The site on this HPt domain-containing protein from Flavobacteriaceae posed a mixed chemical problem. Its helices presented aromatic and aliphatic side chains among acids and bases, so a binder had to cover greasy surface while accommodating charges of both signs.

Target sequence: METPNLNYINDLSGDNEEFKAKIINILKRELPVEVEVYQKEMQKADYNQAAQAVHKLKHKVSILGLEKSYYIASDYEDNLNDNSVALKSDFESILKAMEEFVIQL

The starting design was a helical minibinder of 75 residues: DLAEEVIRRVVRILADEGLTNEEKADAAIELLGRYFSPRDAYYAVYIFKRYYADGGSSEARRMAEAAEHILRRMQ

This is the structural model for those sequences.
Amino acid sequence: METPNLNYINDLSGDNEEFKAKIINILKRELPVEVEVYQKEMQKADYNQAAQAVHKLKHKVSILGLEKSYYIASDYEDNLNDNSVALKSDFESILKAMEEFVIQL
Amino acid sequence: DLAEEVIRRVVRILADEGLTNEEKADAAIELLGRYFSPRDAYYAVYIFKRYYADGGSSEARRMAEAAEHILRRMQ
């Protein structure tokens, strides 16, 4: 079971705690806003715009060390661009895990 | 350690006003390719873009623009 983690951020930051802290603060600020945009586009059934929101969220999926979940998000983005919601619940479970993890940082 | 040294070198590239954005991209892609997979290199540059976009100074904005140029080269 893949869970969010700081492995990638730690590898990139090394011993630079100030750089790491700023990356974490950026995640805390940006993730809720990007999730909200995604949710609003899905509520409107604007799947092309929702796919753009998923594309932005994929960056944070990858940065939070979610290697397998990145490909789920990528497939979901493609599905949304084809007007399909296949993988929606899988992706939204990934987002929930990411938000819960980032809050605790 | 190695990751911290790579970060410092990429920052020097982004900050080098003697280089065009194309020259910065050449240097950064070469450097990152020695230490990271293409995917990890892409997301390292993405982090720099986000980091400097929040900087608020003219220099930080130019560094974020250079990072954006590099991302487009890597796509």

All structures and outcomes described here were computed, and none was checked by experiment. Each trial made one or two swaps in the binder and was compared with the baseline, the best design up to that point.

In trial 1, A44L was predicted to impair binding. Binder A44, in helix 3, lay close enough to target Y8 to hydrogen-bond to it through the backbone. Leucine may have been too bulky for so close an approach, although the variant could not be placed reliably on the target.

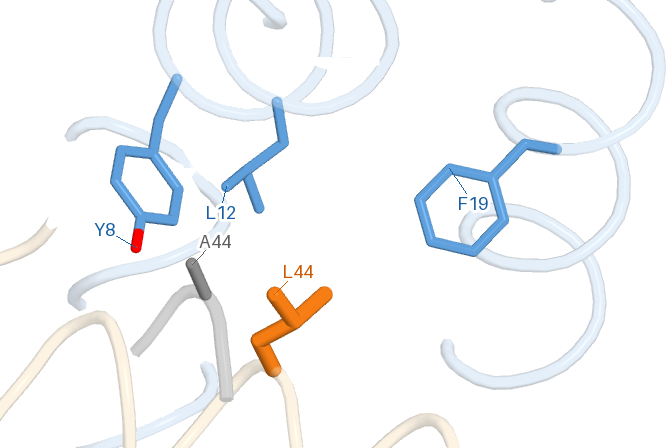
Binder swap A44L near target Y8, L12 and F19, with the old side chain in gray, the new one in orange and target residues in blue. Throughout, dashed lines are the polar contacts of just the one model drawn; the text follows the consensus of the predictions, so the two can differ.

Trial 2, Y51I, left predicted binding about the same, and the tyrosine stayed. This helix 3 residue had rested against target F19 and K22. Isoleucine could plausibly offer similar nonpolar surface, but the modelled complex was too uncertain to show whether it did.

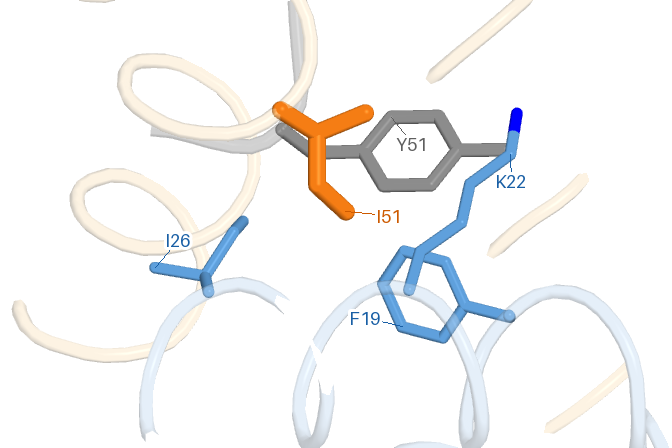
Binder swap Y51I with target F19, K22 and I26.

Trial 3 combined Y43F and I47Y in helix 3 and was predicted to bind more weakly. Binder Y43 had packed against target Y8, H59, S62 and Y70 and hydrogen-bonded to Y70, while binder I47 sat among target Y8, L12, I23 and I63. No dependable pose emerged. Either removing a bonding hydroxyl or pushing a large, polar-tipped ring into a hydrophobic patch could have been responsible.

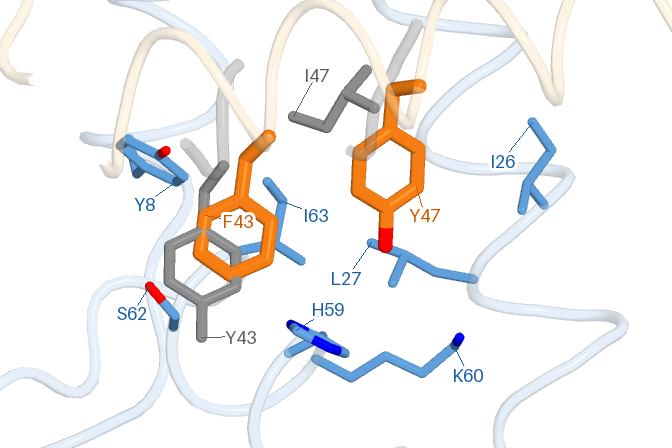
Binder swaps Y43F and I47Y among target residues including Y8, H59, S62 and I63.

In trial 4, I7W with Y46L was predicted to impair binding. Binder I7, in helix 1, had touched target L12, and binder Y46, in helix 3, had lain against target H59 and I63. One position gained much bulk and the other lost its ring, but without a trustworthy structure their effects remained unclear.

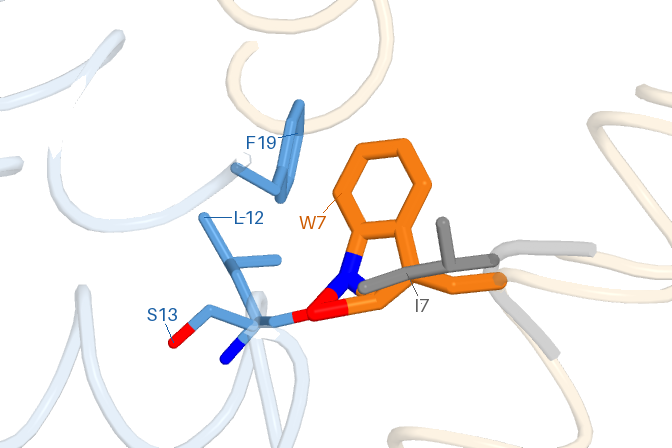
Binder swap I7W beside target L12, S13 and F19.

Trial 5 paired I47L with D54E and was predicted to bind more tightly, so both swaps entered the baseline. Binder L47 kept the same hydrophobic neighbours as isoleucine. Further along helix 3, E54 retained the salt bridge to target R29 and also packed against target K22 and I26, probably thanks to its extra methylene. Elsewhere, binder R39 gained a salt bridge to target E67 and binder Y43 reached target I63, though binder D40 came near the like charge of E67. Neither swap could be credited alone.

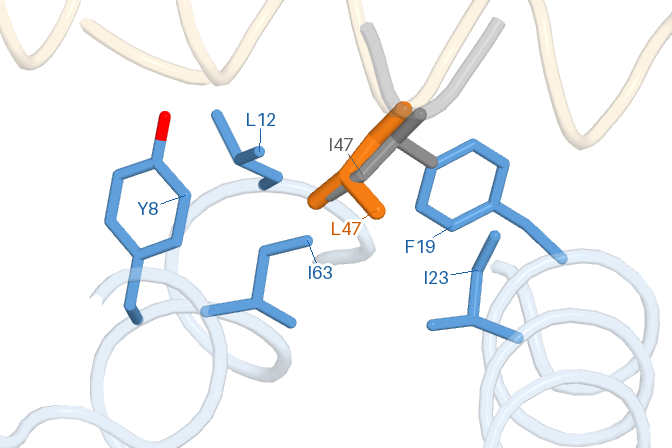
Binder swap I47L among target Y8, L12, F19, I23 and I63.

Trial 6, Y46R with L47K, was predicted to bind far more weakly. The old side chains had covered target H59 and the hydrophobic patch around target I63, and the new ones could not be located with confidence. Burying a lysine is costly, and an arginine near target K60 might have added repulsion.

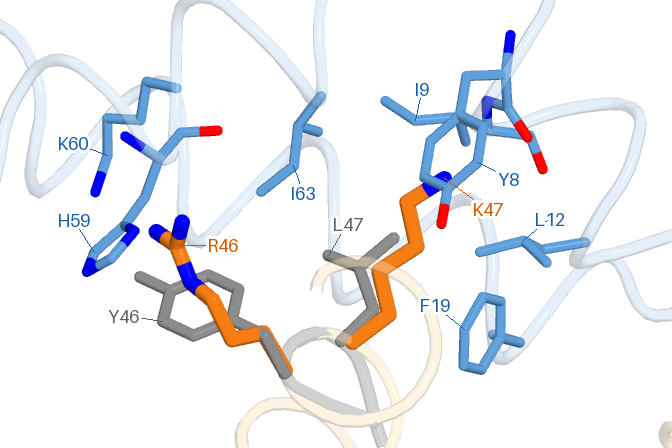
Binder swaps Y46R and L47K, laid onto the earlier design's pose, near target Y8, L12, H59, K60 and I63.

In trial 7, A44Y was predicted to impair binding severely. In the baseline, binder A44 touched target L12 as well as bonding through its backbone to target Y8. The variant had no reliable pose, but together with the leucine result it suggested that there was little room here for more than a methyl group.

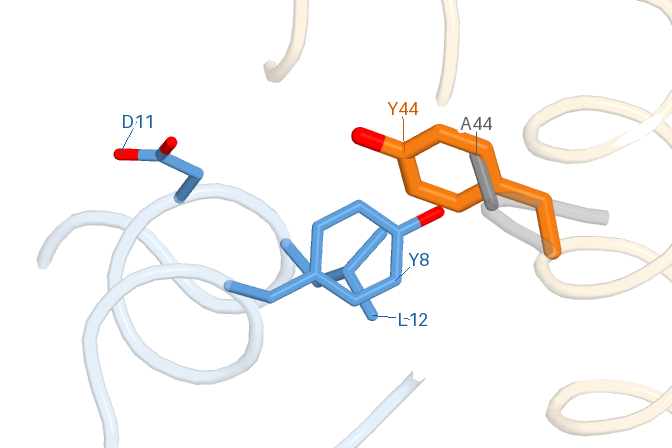
Binder swap A44Y next to target Y8, D11 and L12.

Trial 8 introduced E4A and I7F in helix 1 and was predicted to bind far more tightly. Binder E4 had sat near another acid, target D15. Alanine removed that pairing, and its backbone hydrogen-bonded to the backbone of target D11. Binder F7 kept the contact with target L12 and extended to target F19. Binder A3 and F36 also settled against target D11 and L12 respectively, while binder L47 lost target L12 and binder F48 lost target F19. Reduced repulsion and broader nonpolar packing may both have contributed, and both swaps were carried forward.

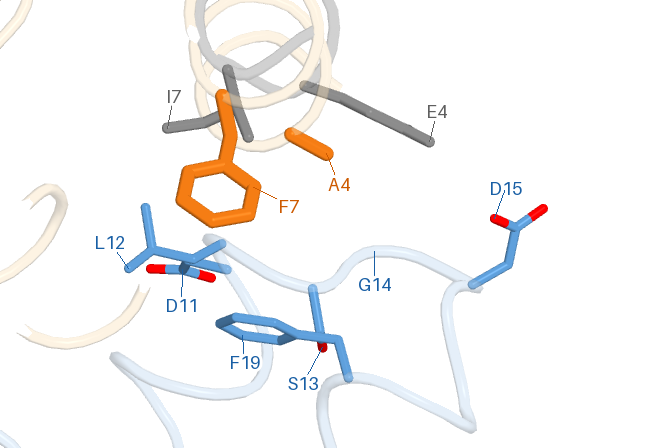
Binder swaps E4A and I7F with target D11, L12, S13, G14, D15 and F19.

In trial 9, L47K with R50I was predicted to impair binding greatly. Binder L47 had nestled against target Y8, I23 and I63. Binder R50, a turn further along helix 3, had leaned on target I26 and formed a salt bridge with target E30, despite the nearby positive charges of target R29 and K60. The new geometry was uncertain, but the pair put a charge at a greasy position and removed one that had a partner, either of which could explain the loss.

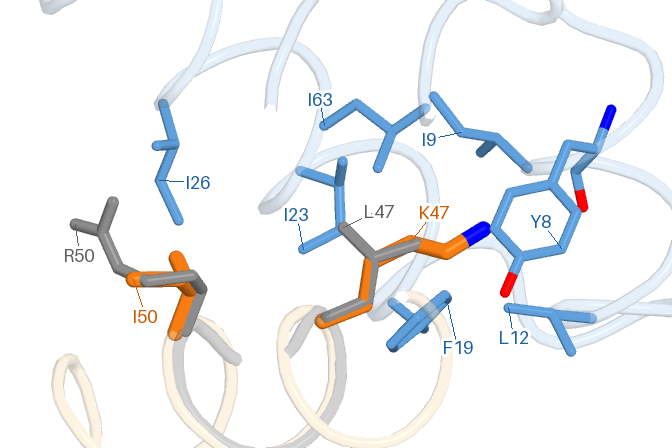
Binder swaps L47K and R50I, laid onto the earlier design's pose, near target Y8, F19, I23, I26 and I63.

Trial 10, Y42Q with Y43F, was predicted to bind much more weakly. Binder Y42, in helix 3, had made no lasting contact with the target, whereas Y43 by now hydrogen-bonded to both target H59 and Y70. The missing hydroxyl was a plausible cause, though no credible pose supported this and an indirect effect of Y42Q remained possible.

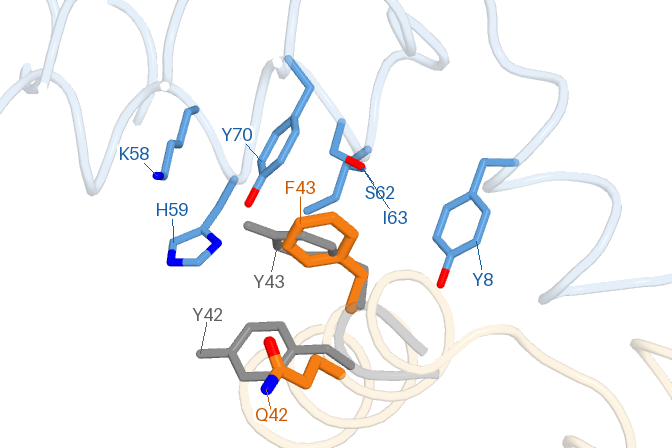
Binder swaps Y42Q and Y43F with target Y8, K58, H59, S62, I63 and Y70.

Trial 11 changed the same positions with Y42V and Y43L, and was predicted to impair binding sharply. Binder V42, like the tyrosine, had no steady partner. L43 still touched target Y8, S62 and I63 but gave up both packing and hydrogen bonds with target H59 and Y70, and the backbone bond from binder A4 to target D11 also disappeared. Leucine apparently filled only part of the space that tyrosine had spanned.

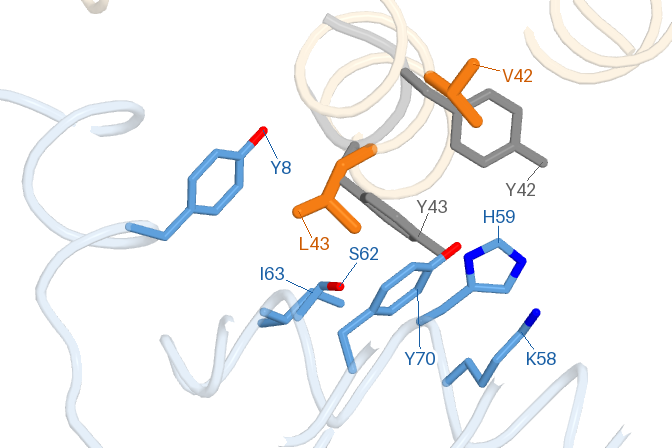
Binder swaps Y42V and Y43L with target Y8, K58, H59, S62, I63 and Y70.

In trial 12, the G55E variant was predicted to bind more weakly. Binder G55, in a loop, had only grazed target K22. Glutamate formed a salt bridge with that lysine but also approached target E18. Meanwhile binder F7 lost target F19, and binder A3 and A4 lost their contacts with target D11. The new ion pair seemed too little to offset the repulsion and the changes along helix 1.

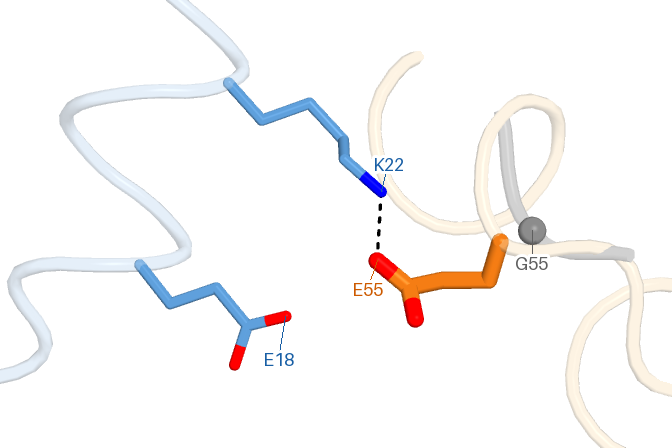
Binder swap G55E near target E18 and K22.

Trial 13 combined A4L with Y43F and was predicted to bind far more weakly. Binder L4 touched target G14 but lacked the backbone bond to target D11. Binder F43 preserved most of the ring packing without the hydrogen bonds to target H59 and Y70, and binder R39 lost its salt bridge to target E67. This again pointed to the hydroxyl, although Y43 was never changed on its own.

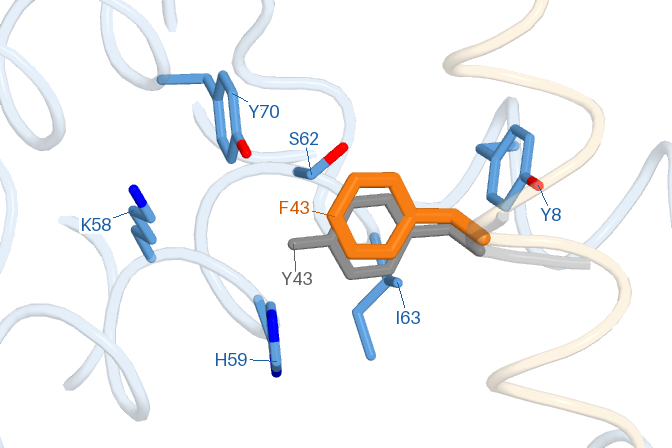
Binder swap Y43F among target Y8, K58, H59, S62, I63 and Y70.

In trial 14, Y46F with Y51G was predicted to impair binding heavily. Binder F46 did not sustain the tyrosine's contacts with target H59 and I63. Binder Y51 had hydrogen-bonded to target E18 and packed against it, F19 and K22, a surface that glycine scarcely reached. Lost packing at either position was a likely cause, and glycine may also have loosened the helix.

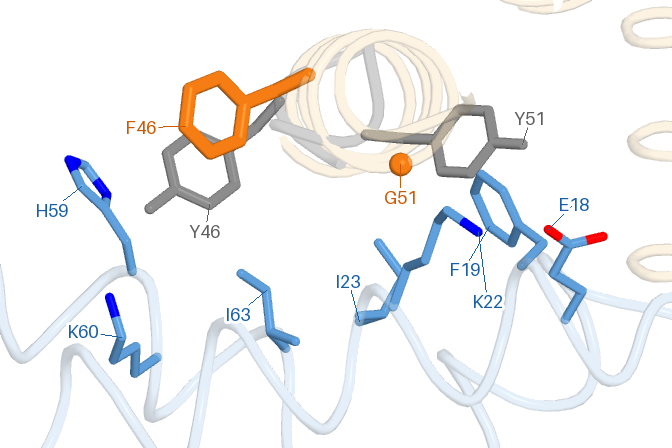
Binder swaps Y46F and Y51G near target residues including E18, F19, K22, H59 and I63.

Trial 15, R39I with A44W, was predicted to bind much more weakly. Binder R39, in helix 3, had hydrogen-bonded to target S62, paired with target E67 and lain against target Y70. Isoleucine could supply neither polar interaction, and tryptophan brought great bulk to the seemingly cramped position 44. Both explanations were tentative, since the variant's placement was unresolved.

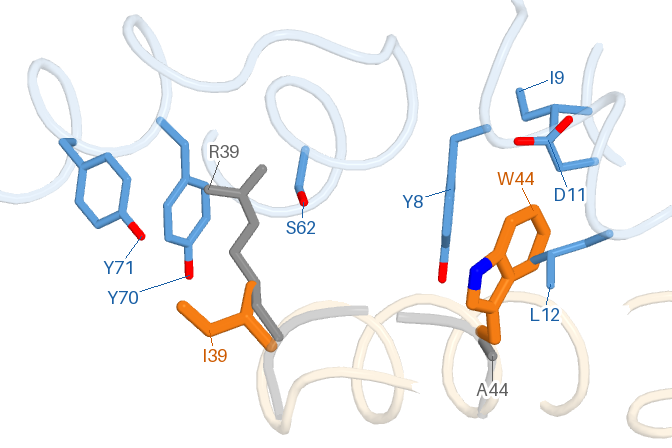
Binder swaps R39I and A44W, laid onto the earlier design's pose, near target Y8, L12, S62 and Y70.

In trial 16, Y51H was predicted to impair binding severely. No firm pose showed what became of the tyrosine's contacts with target E18, F19 and K22. Because isoleucine had been tolerated here in an earlier baseline, the loss of hydrophobic surface fitted the results better than the loss of a hydrogen bond alone.

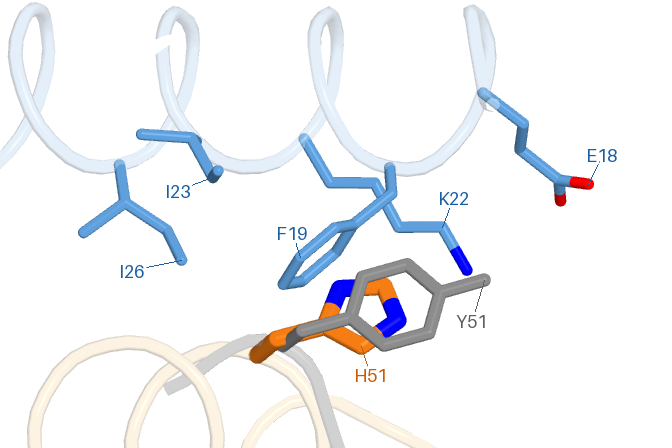
Binder swap Y51H with target E18, F19, K22, I23 and I26.

In trial 17, F48L was predicted to improve binding greatly, and it joined the baseline. Binder F48, in helix 3, no longer had a stable contact with the target, and leucine only brushed target F19. Neighbouring binder L47 gained packing against F19, while binder Y51 stopped packing against target E18. A smaller side chain may have let the helix seat better, but these modest changes did not explain the size of the gain.

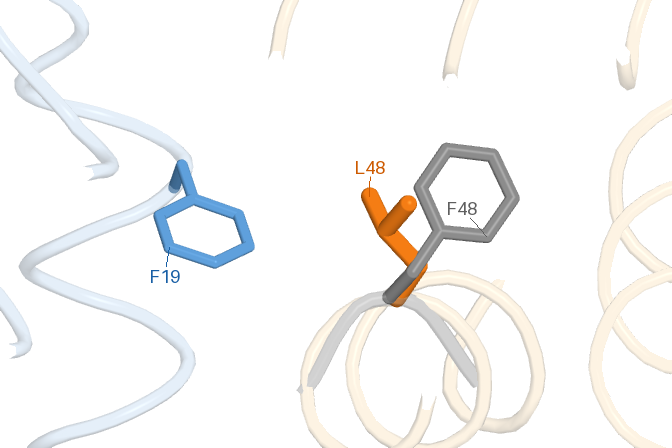
Binder swap F48L beside target F19.

Trial 18, D1S with A53G, made no appreciable difference to predicted binding and was not kept. At the binder's N-terminus, serine replaced a like-charge approach to target D11 with a hydrogen bond to that residue's backbone. Binder position 53, in helix 3, had no regular contact before or after. A bond at a mobile chain end may have been worth little, or glycine may have cancelled its benefit.

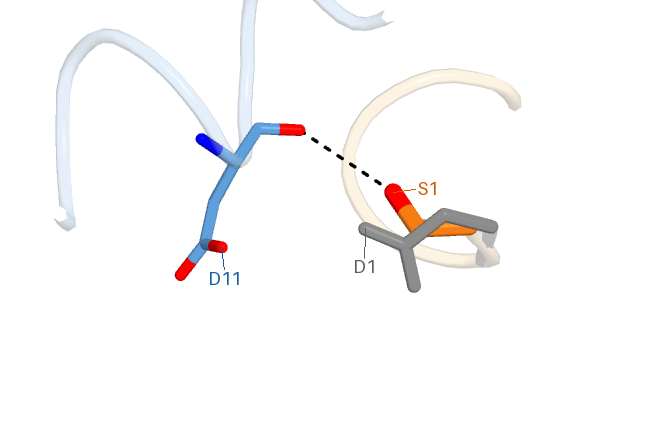
Binder swap D1S beside target D11.

In trial 19, E54Y left predicted binding essentially unchanged, so the glutamate remained. Binder E54 had formed a salt bridge with target R29 and packed against target K22 and I26. Tyrosine instead lay across target I26, R29 and E30 and hydrogen-bonded to E30. With contacts both gained and lost elsewhere, the exchange appeared to be roughly even.

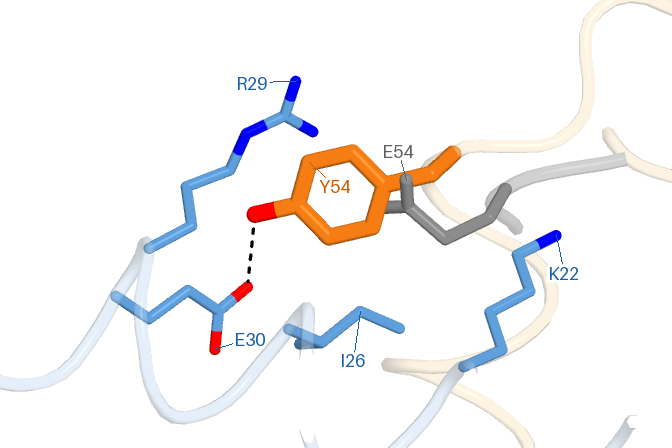
Binder swap E54Y with target K22, I26, R29 and E30.

The best design overall came from trial 17 and carried E4A, I7F, I47L, F48L and D54E. It was predicted to bind far more tightly than the start, with a confidently modelled interface.

Its sequence was: DLAAEVFRRVVRILADEGLTNEEKADAAIELLGRYFSPRDAYYAVYLLKRYYAEGGSSEARRMAEAAEHILRRMQ

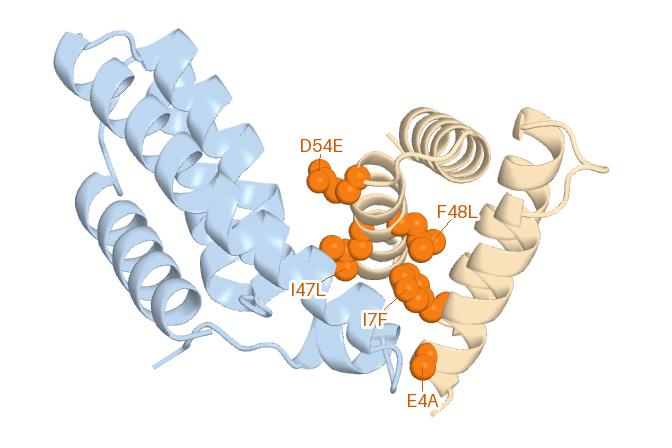
The whole final complex, with the target in pale blue, the binder in pale orange and the side chains that differ from the start as orange spheres.

The predictions favored a binder whose helix 3 carried most of the interface. At its centre they favored tyrosine at 43, hydrogen-bonded to target H59 and Y70, a small alanine at 44 against target Y8 and L12, and an aliphatic residue at 47 among target Y8, F19, I23 and I63. Leucine was preferred to phenylalanine at binder position 48, and position 51 appeared to need a sizeable hydrophobic side chain over target F19 and K22. Binder Y46 stayed against target H59, though its replacements were only examined in pairs. On helix 1, the favored combination was alanine at 4 near the target's acidic D11 and D15, with phenylalanine at 7 over target L12 and F19.

Around that core, the predictions favored long side chains that both packed and met a polar partner: binder R39 with target E67, binder R50 with target E30, and binder E54 with target R29, where tyrosine served about as well. The things to avoid were bulk at binder position 44, histidine at 51 and glutamate at 55, along with, on the less direct evidence of paired swaps, lysine or tyrosine at 47, glycine at 51 and the loss of tyrosine at 43.